# Antibody Fv mutants against a HicA family toxin

An arginine in a loop, its charged side chain set among largely uncharged neighbours, is the most distinctive residue of this site on a type II toxin-antitoxin system HicA family toxin. The binder is an antibody Fv with a heavy and a light chain. All structures and binding outcomes here are computed, and none has been tested by experiment.

Target sequence: MSYRDVARKLATLGCREVPRKGGGSHRKWLNPASGQSTVVPDWGSKDLKTGTVRGVVKQLGLSQIDFDAA

Starting Fv: VH: QITLKESGPTLVKPTQTLTLTCTFSGFSVNANGIISSWIRQPPGKALEWLALISAINQKRNNPSLKSRLTVTKDTSKNQVVLTMTNMDPVDTATYYCARQTNKGRFDYWGQGTLVTVSS VL: DIQMTQSPSSLSTSVGDRVTITCRASQGVYNYLAWYQQKPGKAPKLLIYEASKLQSGVASRFSGSGSGTDFTFTISSLQPEDVATYFCQQAYSGLSTFGQGTKLEIK

Predicted complex (target, then binder):
């Protein structure tokens, strides 16, 4: 799944993109409910690796089950 | 029309436990991306955020009050419940529930309920 | 915690005047700053979000600007119905914090 797909699922689960200094191809995301944040690669339409997506879900304090169902 | 309404006791004695209920109309407490928050305002003072619960039952309390606060959700009644233990006169405030967007702003508020803590 | 400091704490001015209220964050919050209006005995009402965006249904005389730590809220021409307390809120961290408020009166 691409960055757009991951971002849509994260927003559905109550997370939000937060700006960071310098910008670049990595976007910062926060889960307000866990207080945790991570960076998500934005490669446009190019799919992210499954391990990267699983790492994002874990680092935001989300369950993989909830993320997959979103 | 989206509305929120707080209900519960208006007078509580010191050391007692306060339980407040927020009833939601016009949207589901489980709607995608919805975060429900409790916020209080002592008379003449600043607003203080207390706790949140997300659509997926993730919860967070204000660290300064962490052990005193419990937030829960009753989906069948479309309600969110705040429990606050060991009430003290300094906890006298108007208590609000509010809908928090995933950008962190509060776009809908209940009317508030004044809770007085005195002997 | 990100502390929010408002100035002034109170303001008395005339109908038609330009009103300016400032808010300072103890840490950078980018543009994640909201402004609320609260009338006596009522719940807060969202006016401005993301520092400068006007909430739907809010009069165009209200505006906001700034980013990072320093923010300004402006009423271009004060109306009688604008008598209220105004406060900012940082929306950047998961621990929402609010300014202490600015009480606005008409003299």
């Amino acid at each position: 799944m691409s960055y757009r797909d991951v971002a849509r699922k994260l927003a559905t689960l109550g997370c939000r993109e937060v700006p960071r200094k310098g910008g670049g191809s990595h976007r910062k995301w926060l889960n307000p409910a866990s207080g945790q944040s991570t960076v998500v690669p934005d490669w446009g339409s190019k799919d992210l690796k499954t391990g990267t997506v699983r790492g994002v879900v874990k680092q935001l304090g989300l369950s993989q089950i909830d993320f997959d169902a979103a | 029309q989206i509305t929120l309404k707080e209900s519960g006791p208006t007078l509580v004695k010191p050391t007692q436990t306060l339980t407040l209920t927020c009833t939601f109309s016009g949207f589901s407490v489980n709607a995608n991306g919805i975060i429900s928050s409790w916020i209080r305002q002592p008379p003449g003072k600043a607003l203080e955020w207390l706790a949140l619960i997300s659509a997926i039952n993730q919860k967070r309390n204000n660290p300064s009050l962490k052990s005193r606060l419990t937030v829960t959700k009753d989906t069948s009644k479309n309600q969110v419940v705040l429990t606050m233990t060991n009430m003290d006169p300094v906890d006298t405030a108007t208590y609000y529930c509010a809908r928090q967007t995933n950008k962190g702003r509060f776009d809908y508020w209940g009317q508030g309920t004044l809770v007085t803590v005195s002997s | 915690d990100i502390q929010m400091t408002q100035s002034p704490s109170s303001l008395s001015t005339s109908v038609g005047d330009r009103v300016t209220i400032t808010c300072r964050a103890s840490q950078g919050v980018y543009n994640y700053l909201a402004w609320y209006q609260q009338k006596p005995g009522k719940a807060p009402k969202l006016l401005i979000y993301e520092a400068s965006k006007l909430q739907s249904g809010v009069a165009s005389r209200f505006s906001g600007s700034g980013s990072g730590t320093d923010f300004t809220f402006t009423i271009s021409s004060l109306q009688p119905e604008d008598v209220a307390t105004y406060f900012c809120q940082q929306a950047y961290s998961g621990l929402s914090t609010f300014g202490q408020g600015t009480k606005l009166e008409i003299k």

Numbering runs sequentially along each chain rather than by an antibody scheme. In the starting model, the light chain meets the target from that arginine, Arg16, to Arg20. The heavy chain covers target Thr12 and Leu13 in a helix, the Asn31 to Ala33 segment, and Gly61. Each mutant is made from and compared with the incumbent, the best design so far, which is initially the starting Fv.

## 1. Heavy I35V

Heavy I35V, in CDR-H1, leaves predicted binding about the same and is not carried forward. Ile35 rests against target Pro32, whereas valine, one carbon smaller, keeps no steady contact. Heavy Ile56 meanwhile gains a contact with target Asp66, which may offset the loss.

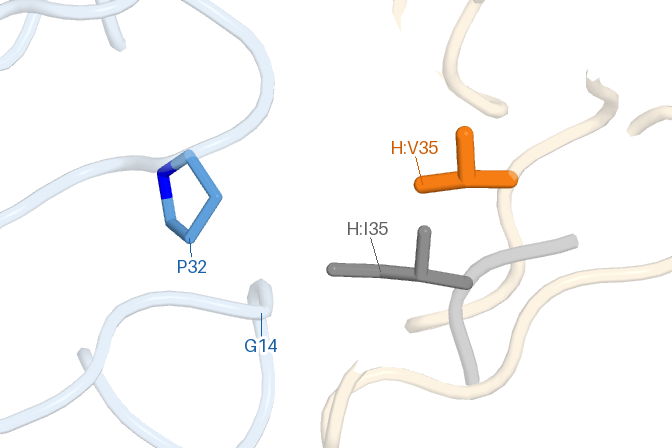
Heavy I35V near target Gly14 and Pro32, with the old side chain in gray, the new one in orange and target residues in blue. The close-ups each come from a single predicted structure, whose polar contacts are dashed; only those that persist from model to model count as bonds in the text.

## 2. Heavy Q58Y

Heavy Q58Y, in CDR-H2, is predicted to diminish binding. Gln58 lies against target Ala33 and hydrogen bonds to target Asn31 and the backbone of Gly61. The mutant cannot be placed reliably on the target, but a bulky ring with one hydroxyl is plausibly a poor substitute for an amide that bridges two segments.

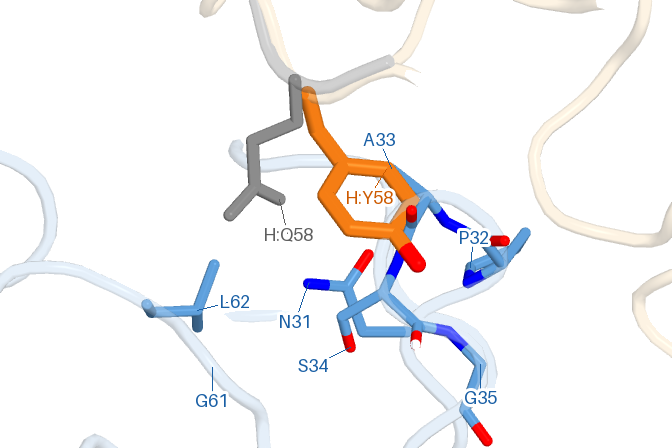
Heavy Q58Y laid onto the incumbent's pose, near target Asn31, Ala33 and Gly61.

## 3. Heavy R60F

The CDR-H2 mutant heavy R60F scores below the incumbent. Arg60 hydrogen bonds to the backbone of target Pro32 and leans on target Ala33. The phenylalanine side chain has no hydrogen bond donor, a likely reason for the decline, although its own contacts are too uncertain to describe.

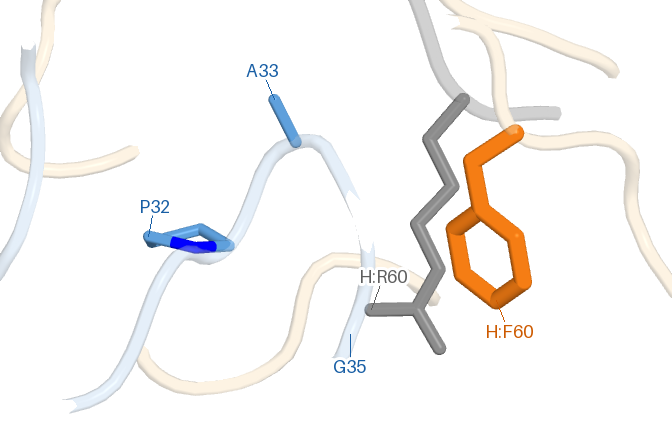
Heavy R60F beside target Pro32, Ala33 and Gly35.

## 4. Heavy K103Q

Predicted affinity decreases with heavy K103Q, in CDR-H3. Lys103 only grazes target Arg16, and the mutant yields no dependable model of the complex. Removing a positive charge near an arginine might seem helpful, so the contacts do not explain this result.

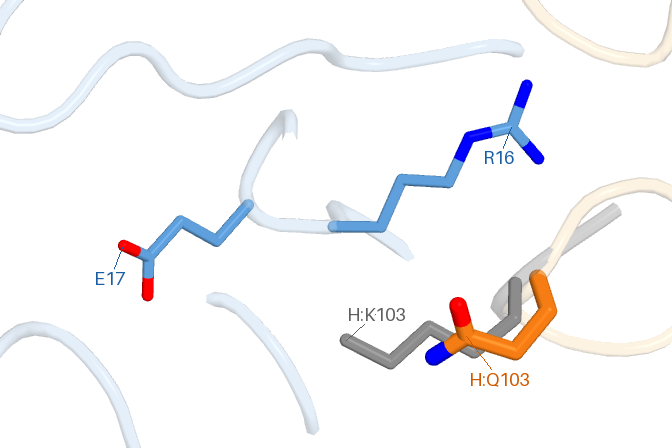
Heavy K103Q with target Arg16 and Glu17.

## 5. Heavy R60Y

Heavy R60Y underperforms the incumbent in silico. Tyrosine can donate a hydrogen bond, but its rigid ring may be unable to bring the hydroxyl to the backbone of target Pro32, which the flexible Arg60 reaches. The mutant's placement is uncertain, so this remains an inference.

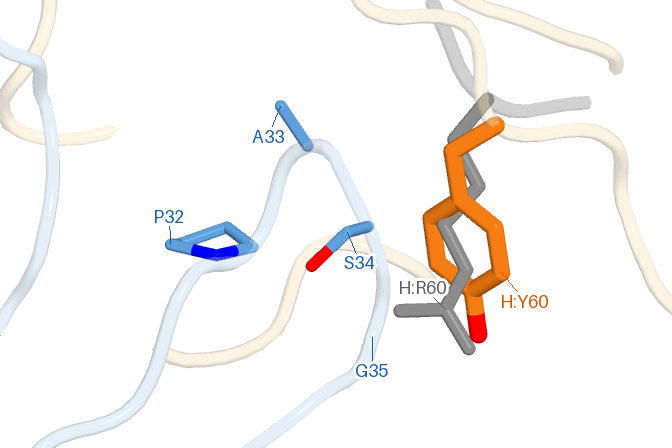
Heavy R60Y alongside target Pro32 through Gly35.

## 6. Heavy Q58F

The modelled interaction gets weaker with heavy Q58F. No trustworthy arrangement emerges, and phenylalanine has no polar group to replace the Gln58 hydrogen bonds to target Asn31 and Gly61. Since tyrosine also loses ground, this position appears to prefer a slender amide to an aromatic ring.

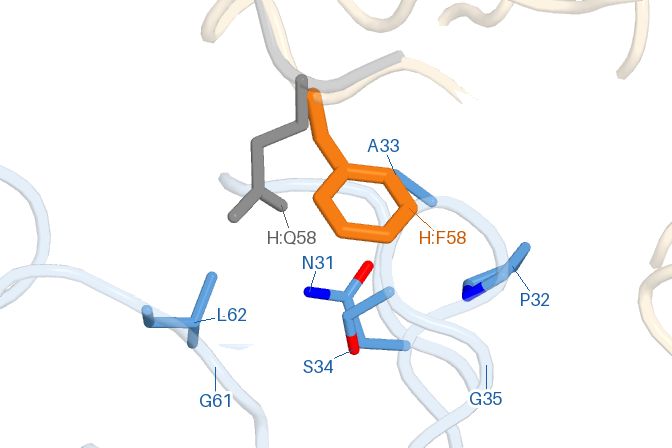
Heavy Q58F overlaid on the incumbent's pose, with target Asn31, Ala33 and Gly61.

## 7. Heavy R60V

Heavy R60V is predicted to diminish binding. Its bound geometry is unresolved, but a short, nonpolar valine cannot supply the side-chain hydrogen bond to target Pro32. Phenylalanine, tyrosine and valine all fall short here, suggesting that arginine's reach, its donor groups or its charge matter.

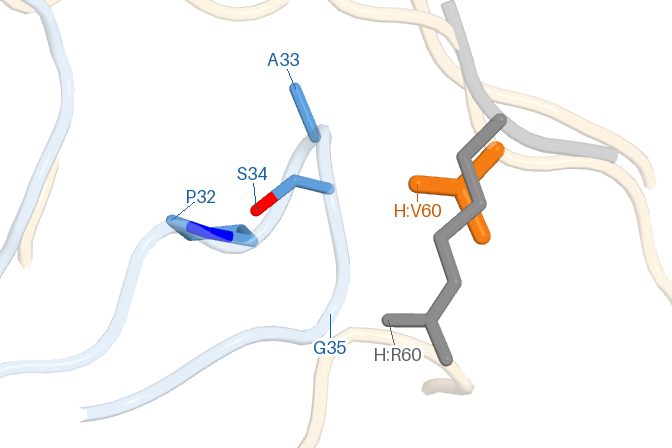
Heavy R60V placed on the incumbent's pose, next to target Pro32 through Gly35.

## 8. Heavy G33V

Heavy G33V, in CDR-H1, scores about level with the incumbent and is not kept. The backbone-to-backbone hydrogen bond between Gly33 and target Thr12 gives way to valine packing against target Thr12 and Leu13. Heavy Arg60 gains a contact with target Ser34, while heavy Ile35 and Ile56 lose theirs with target Pro32 and Leu13, respectively. These changes seem to cancel.

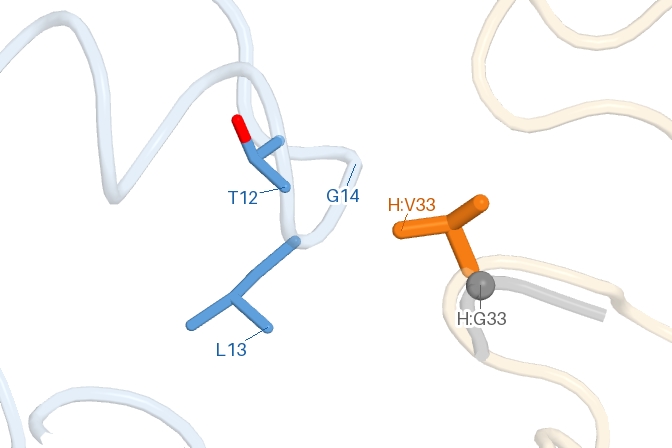
Heavy G33V with the old binder laid onto the new pose, near target Thr12, Leu13 and Gly14.

## 9. Heavy N102D

With heavy N102D, in CDR-H3, predicted affinity decreases. Asn102 sits in loose contact with target Ala11, Gly14, Cys15 and Arg16, and the mutant has no well-defined binding mode. Aspartate has a similar shape but lacks the amide donor, and its negative charge may sit poorly near the target's backbone carbonyls.

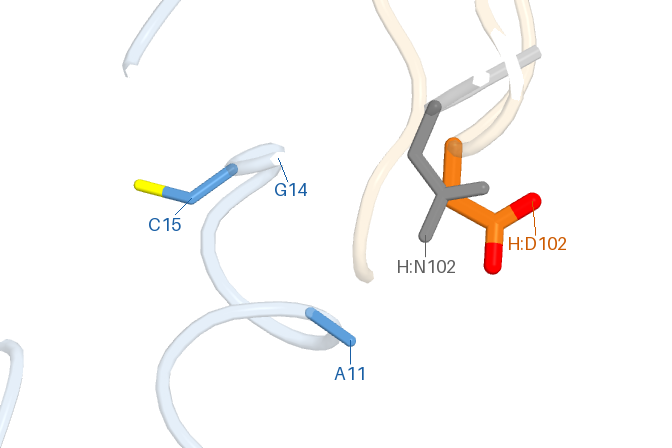
Heavy N102D near target Ala11, Gly14 and Cys15.

## 10. Light Y30S

Light Y30S, in CDR-L1, leaves predicted affinity essentially unchanged, and the incumbent stays. Tyr30 lies against target Pro19 and Arg20, while serine retains only the proline contact. The ring and its contact with Arg20 therefore appear dispensable.

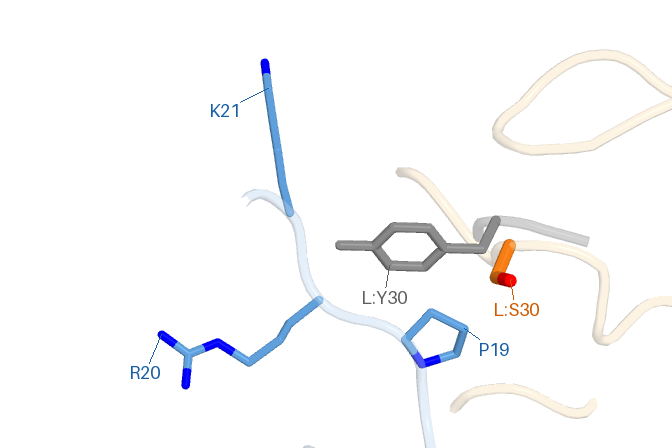
Light Y30S beside target Pro19, Arg20 and Lys21.

## 11. Heavy I56D

Heavy I56D, in CDR-H2, scores below the incumbent. Ile56 makes a hydrophobic contact with target Leu13. The mutant's contacts cannot be assigned with confidence, but a carboxylate would suit that leucine poorly and could be repelled by nearby target Asp66.

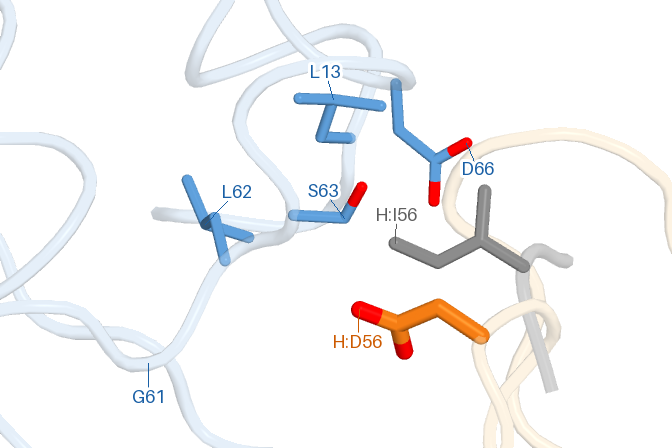
Heavy I56D with target Leu13, Leu62 and Asp66.

## 12. Light Y30E

The modelled interaction weakens with light Y30E. The mutation removes the ring that meets target Pro19 and Arg20, and no reliable complex results. Glutamate might be expected to pair with target Arg20 or Lys21, but having basic residues nearby is apparently not enough.

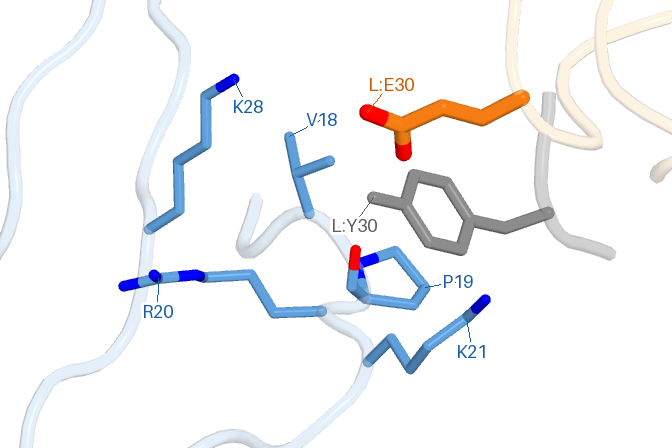
Light Y30E among target Val18, Pro19, Arg20, Lys21 and Lys28.

## 13. Light Y30D

Light Y30D underperforms in silico. Where aspartate would sit relative to target Pro19 and Arg20, the partners of Tyr30, is unclear. Both acids fare worse than tyrosine, perhaps because a strongly hydrated group is costly to hold against the nonpolar proline ring.

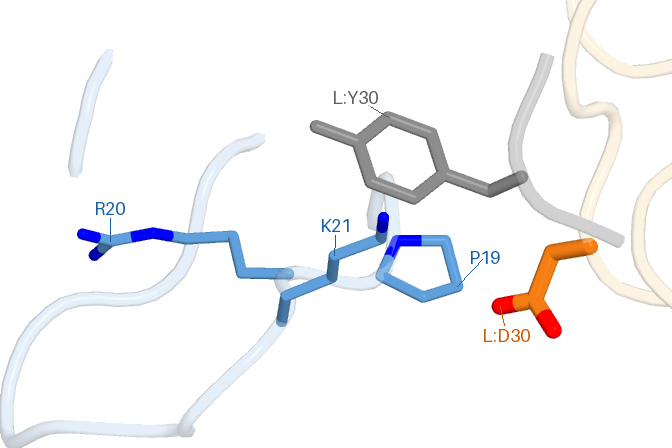
Light Y30D near target Pro19, Arg20 and Lys21.

## 14. Heavy G33K

Heavy G33K is predicted to diminish binding. Gly33 comes close enough to target Thr12 for their backbones to hydrogen bond, and the lysine mutant settles into no convincing position. Because valine is tolerated, the likely difficulty is lysine's length or charge rather than the mere presence of a side chain.

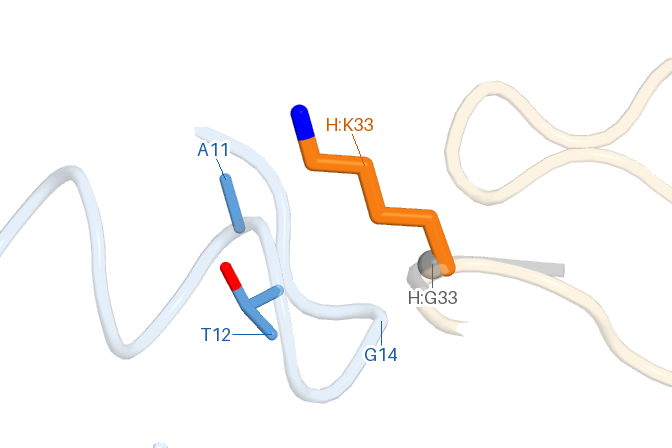
Heavy G33K next to target Ala11, Thr12 and Gly14.

## 15. Light Y30N

Light Y30N scores below the incumbent, which is still the starting Fv. The model is too uncertain to show what replaces the Tyr30 contacts with target Pro19 and Arg20. Asparagine is neutral, so charge alone cannot explain the losses here. Amides and carboxylates may both fit beside the proline less easily than a ring or a small serine.

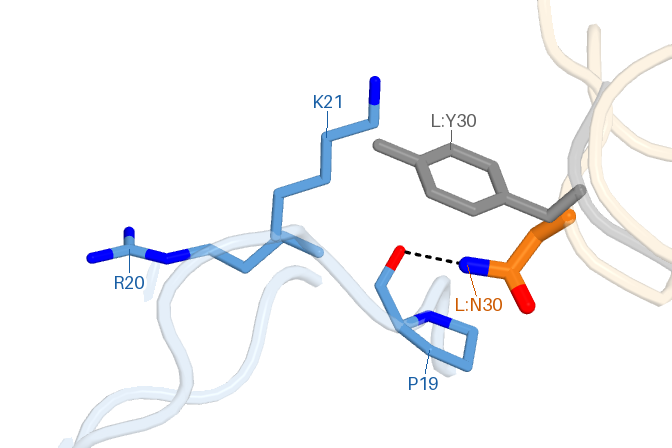
Light Y30N with target Pro19, Arg20 and Lys21.

## 16. Light A91D

Light A91D, in CDR-L3, is predicted to boost binding greatly and becomes the incumbent. Ala91 hydrogen bonds to target Arg16 through its own backbone. Aspartate keeps that bond and adds a salt bridge to the same arginine. The gain probably comes from placing a carboxylate beside a guanidinium group that the loop already holds in position, where alanine offers only a methyl group.

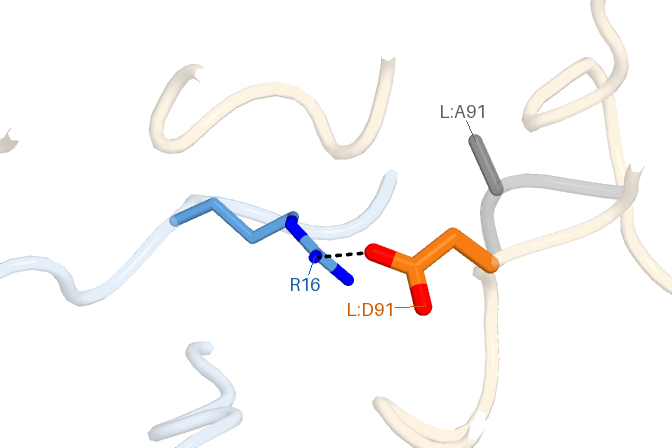
Light A91D and target Arg16.

## 17. Light Y32F

Predicted affinity increases when light Y32F, in CDR-L1, is added to light A91D, and this mutant becomes the incumbent. Tyr32 lies against target Arg16, Val18 and Pro19 and hydrogen bonds to the backbone of target Glu17. Phenylalanine preserves the packing and gives up the bond. The contacts alone do not explain the gain, though the bond may not repay the cost of taking the hydroxyl out of water.

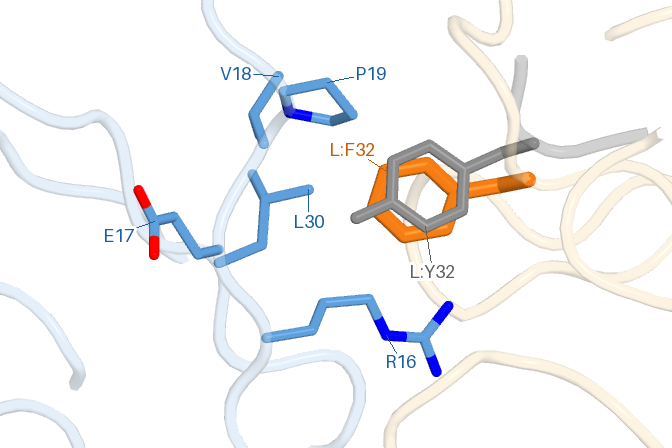
Light Y32F beside target Arg16, Glu17, Val18, Pro19 and Leu30.

## 18. Heavy I35L

Heavy I35L outperforms the incumbent in silico and is kept along with both light-chain mutations. Ile35 rests on target Pro32, whereas leucine only brushes target Gly14, Pro32 and Ala33. Elsewhere, the backbone of light Tyr92 regains a hydrogen bond to target Arg16 seen in the starting model, and heavy Asn102 loses one to the backbone of target Ala11. The benefit may be indirect, with leucine's different branching letting neighbouring loops settle differently.

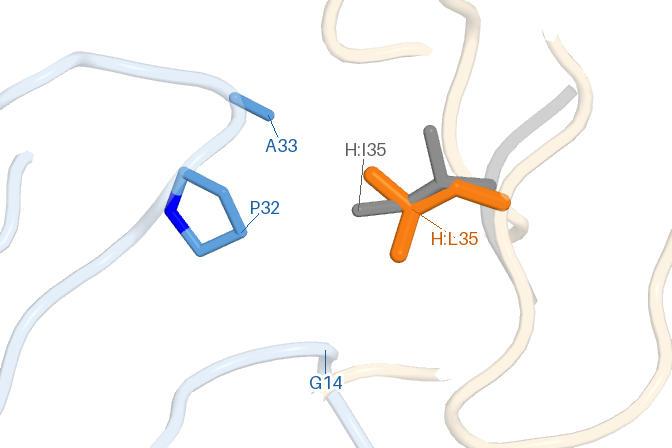
Heavy I35L near target Gly14, Pro32 and Ala33.

## The final design and the target's preferences

The best design of the series carries light A91D, light Y32F and heavy I35L, and its predicted binding is far stronger than that of the starting Fv.

Final Fv: VH: QITLKESGPTLVKPTQTLTLTCTFSGFSVNANGILSSWIRQPPGKALEWLALISAINQKRNNPSLKSRLTVTKDTSKNQVVLTMTNMDPVDTATYYCARQTNKGRFDYWGQGTLVTVSS VL: DIQMTQSPSSLSTSVGDRVTITCRASQGVYNFLAWYQQKPGKAPKLLIYEASKLQSGVASRFSGSGSGTDFTFTISSLQPEDVATYFCQQDYSGLSTFGQGTKLEIK

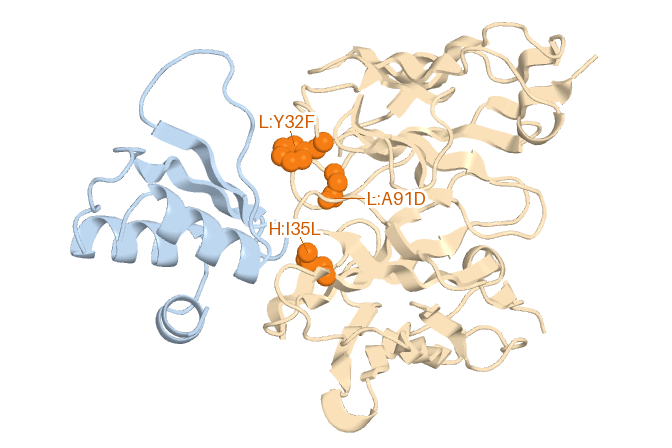
The whole final complex, with the target in pale blue, the binder in pale orange and side chains that differ from the start as orange spheres.

Above all, the predictions favor a binder that surrounds target Arg16. An aspartate at light 91 supplies the salt bridge, while the backbones of light Asp91, light Tyr92 and heavy Asn102 add hydrogen bonds. Aromatic residues at light 30, 32 and 92 cover the adjoining patch of target Val18, Pro19 and Leu30, with phenylalanine preferred to tyrosine at 32 and serine tolerated at 30.

On the heavy chain, the models favor side chains that hydrogen bond to the target's backbone: Gln58 to Gly61, Arg60 to Pro32 and Asn102 to Cys15. They also favor hydrophobic Ile56 against target Leu13, and leucine over isoleucine at heavy 35. Glycine or valine suits heavy 33, beside target Thr12.

The predictions argue against phenylalanine or tyrosine at heavy 58 and 60, valine at heavy 60, lysine at heavy 33, glutamine at heavy 103 and asparagine at light 30. Negative charge is favored only at light 91 among the positions tried, and is best avoided at heavy 56, heavy 102 and light 30.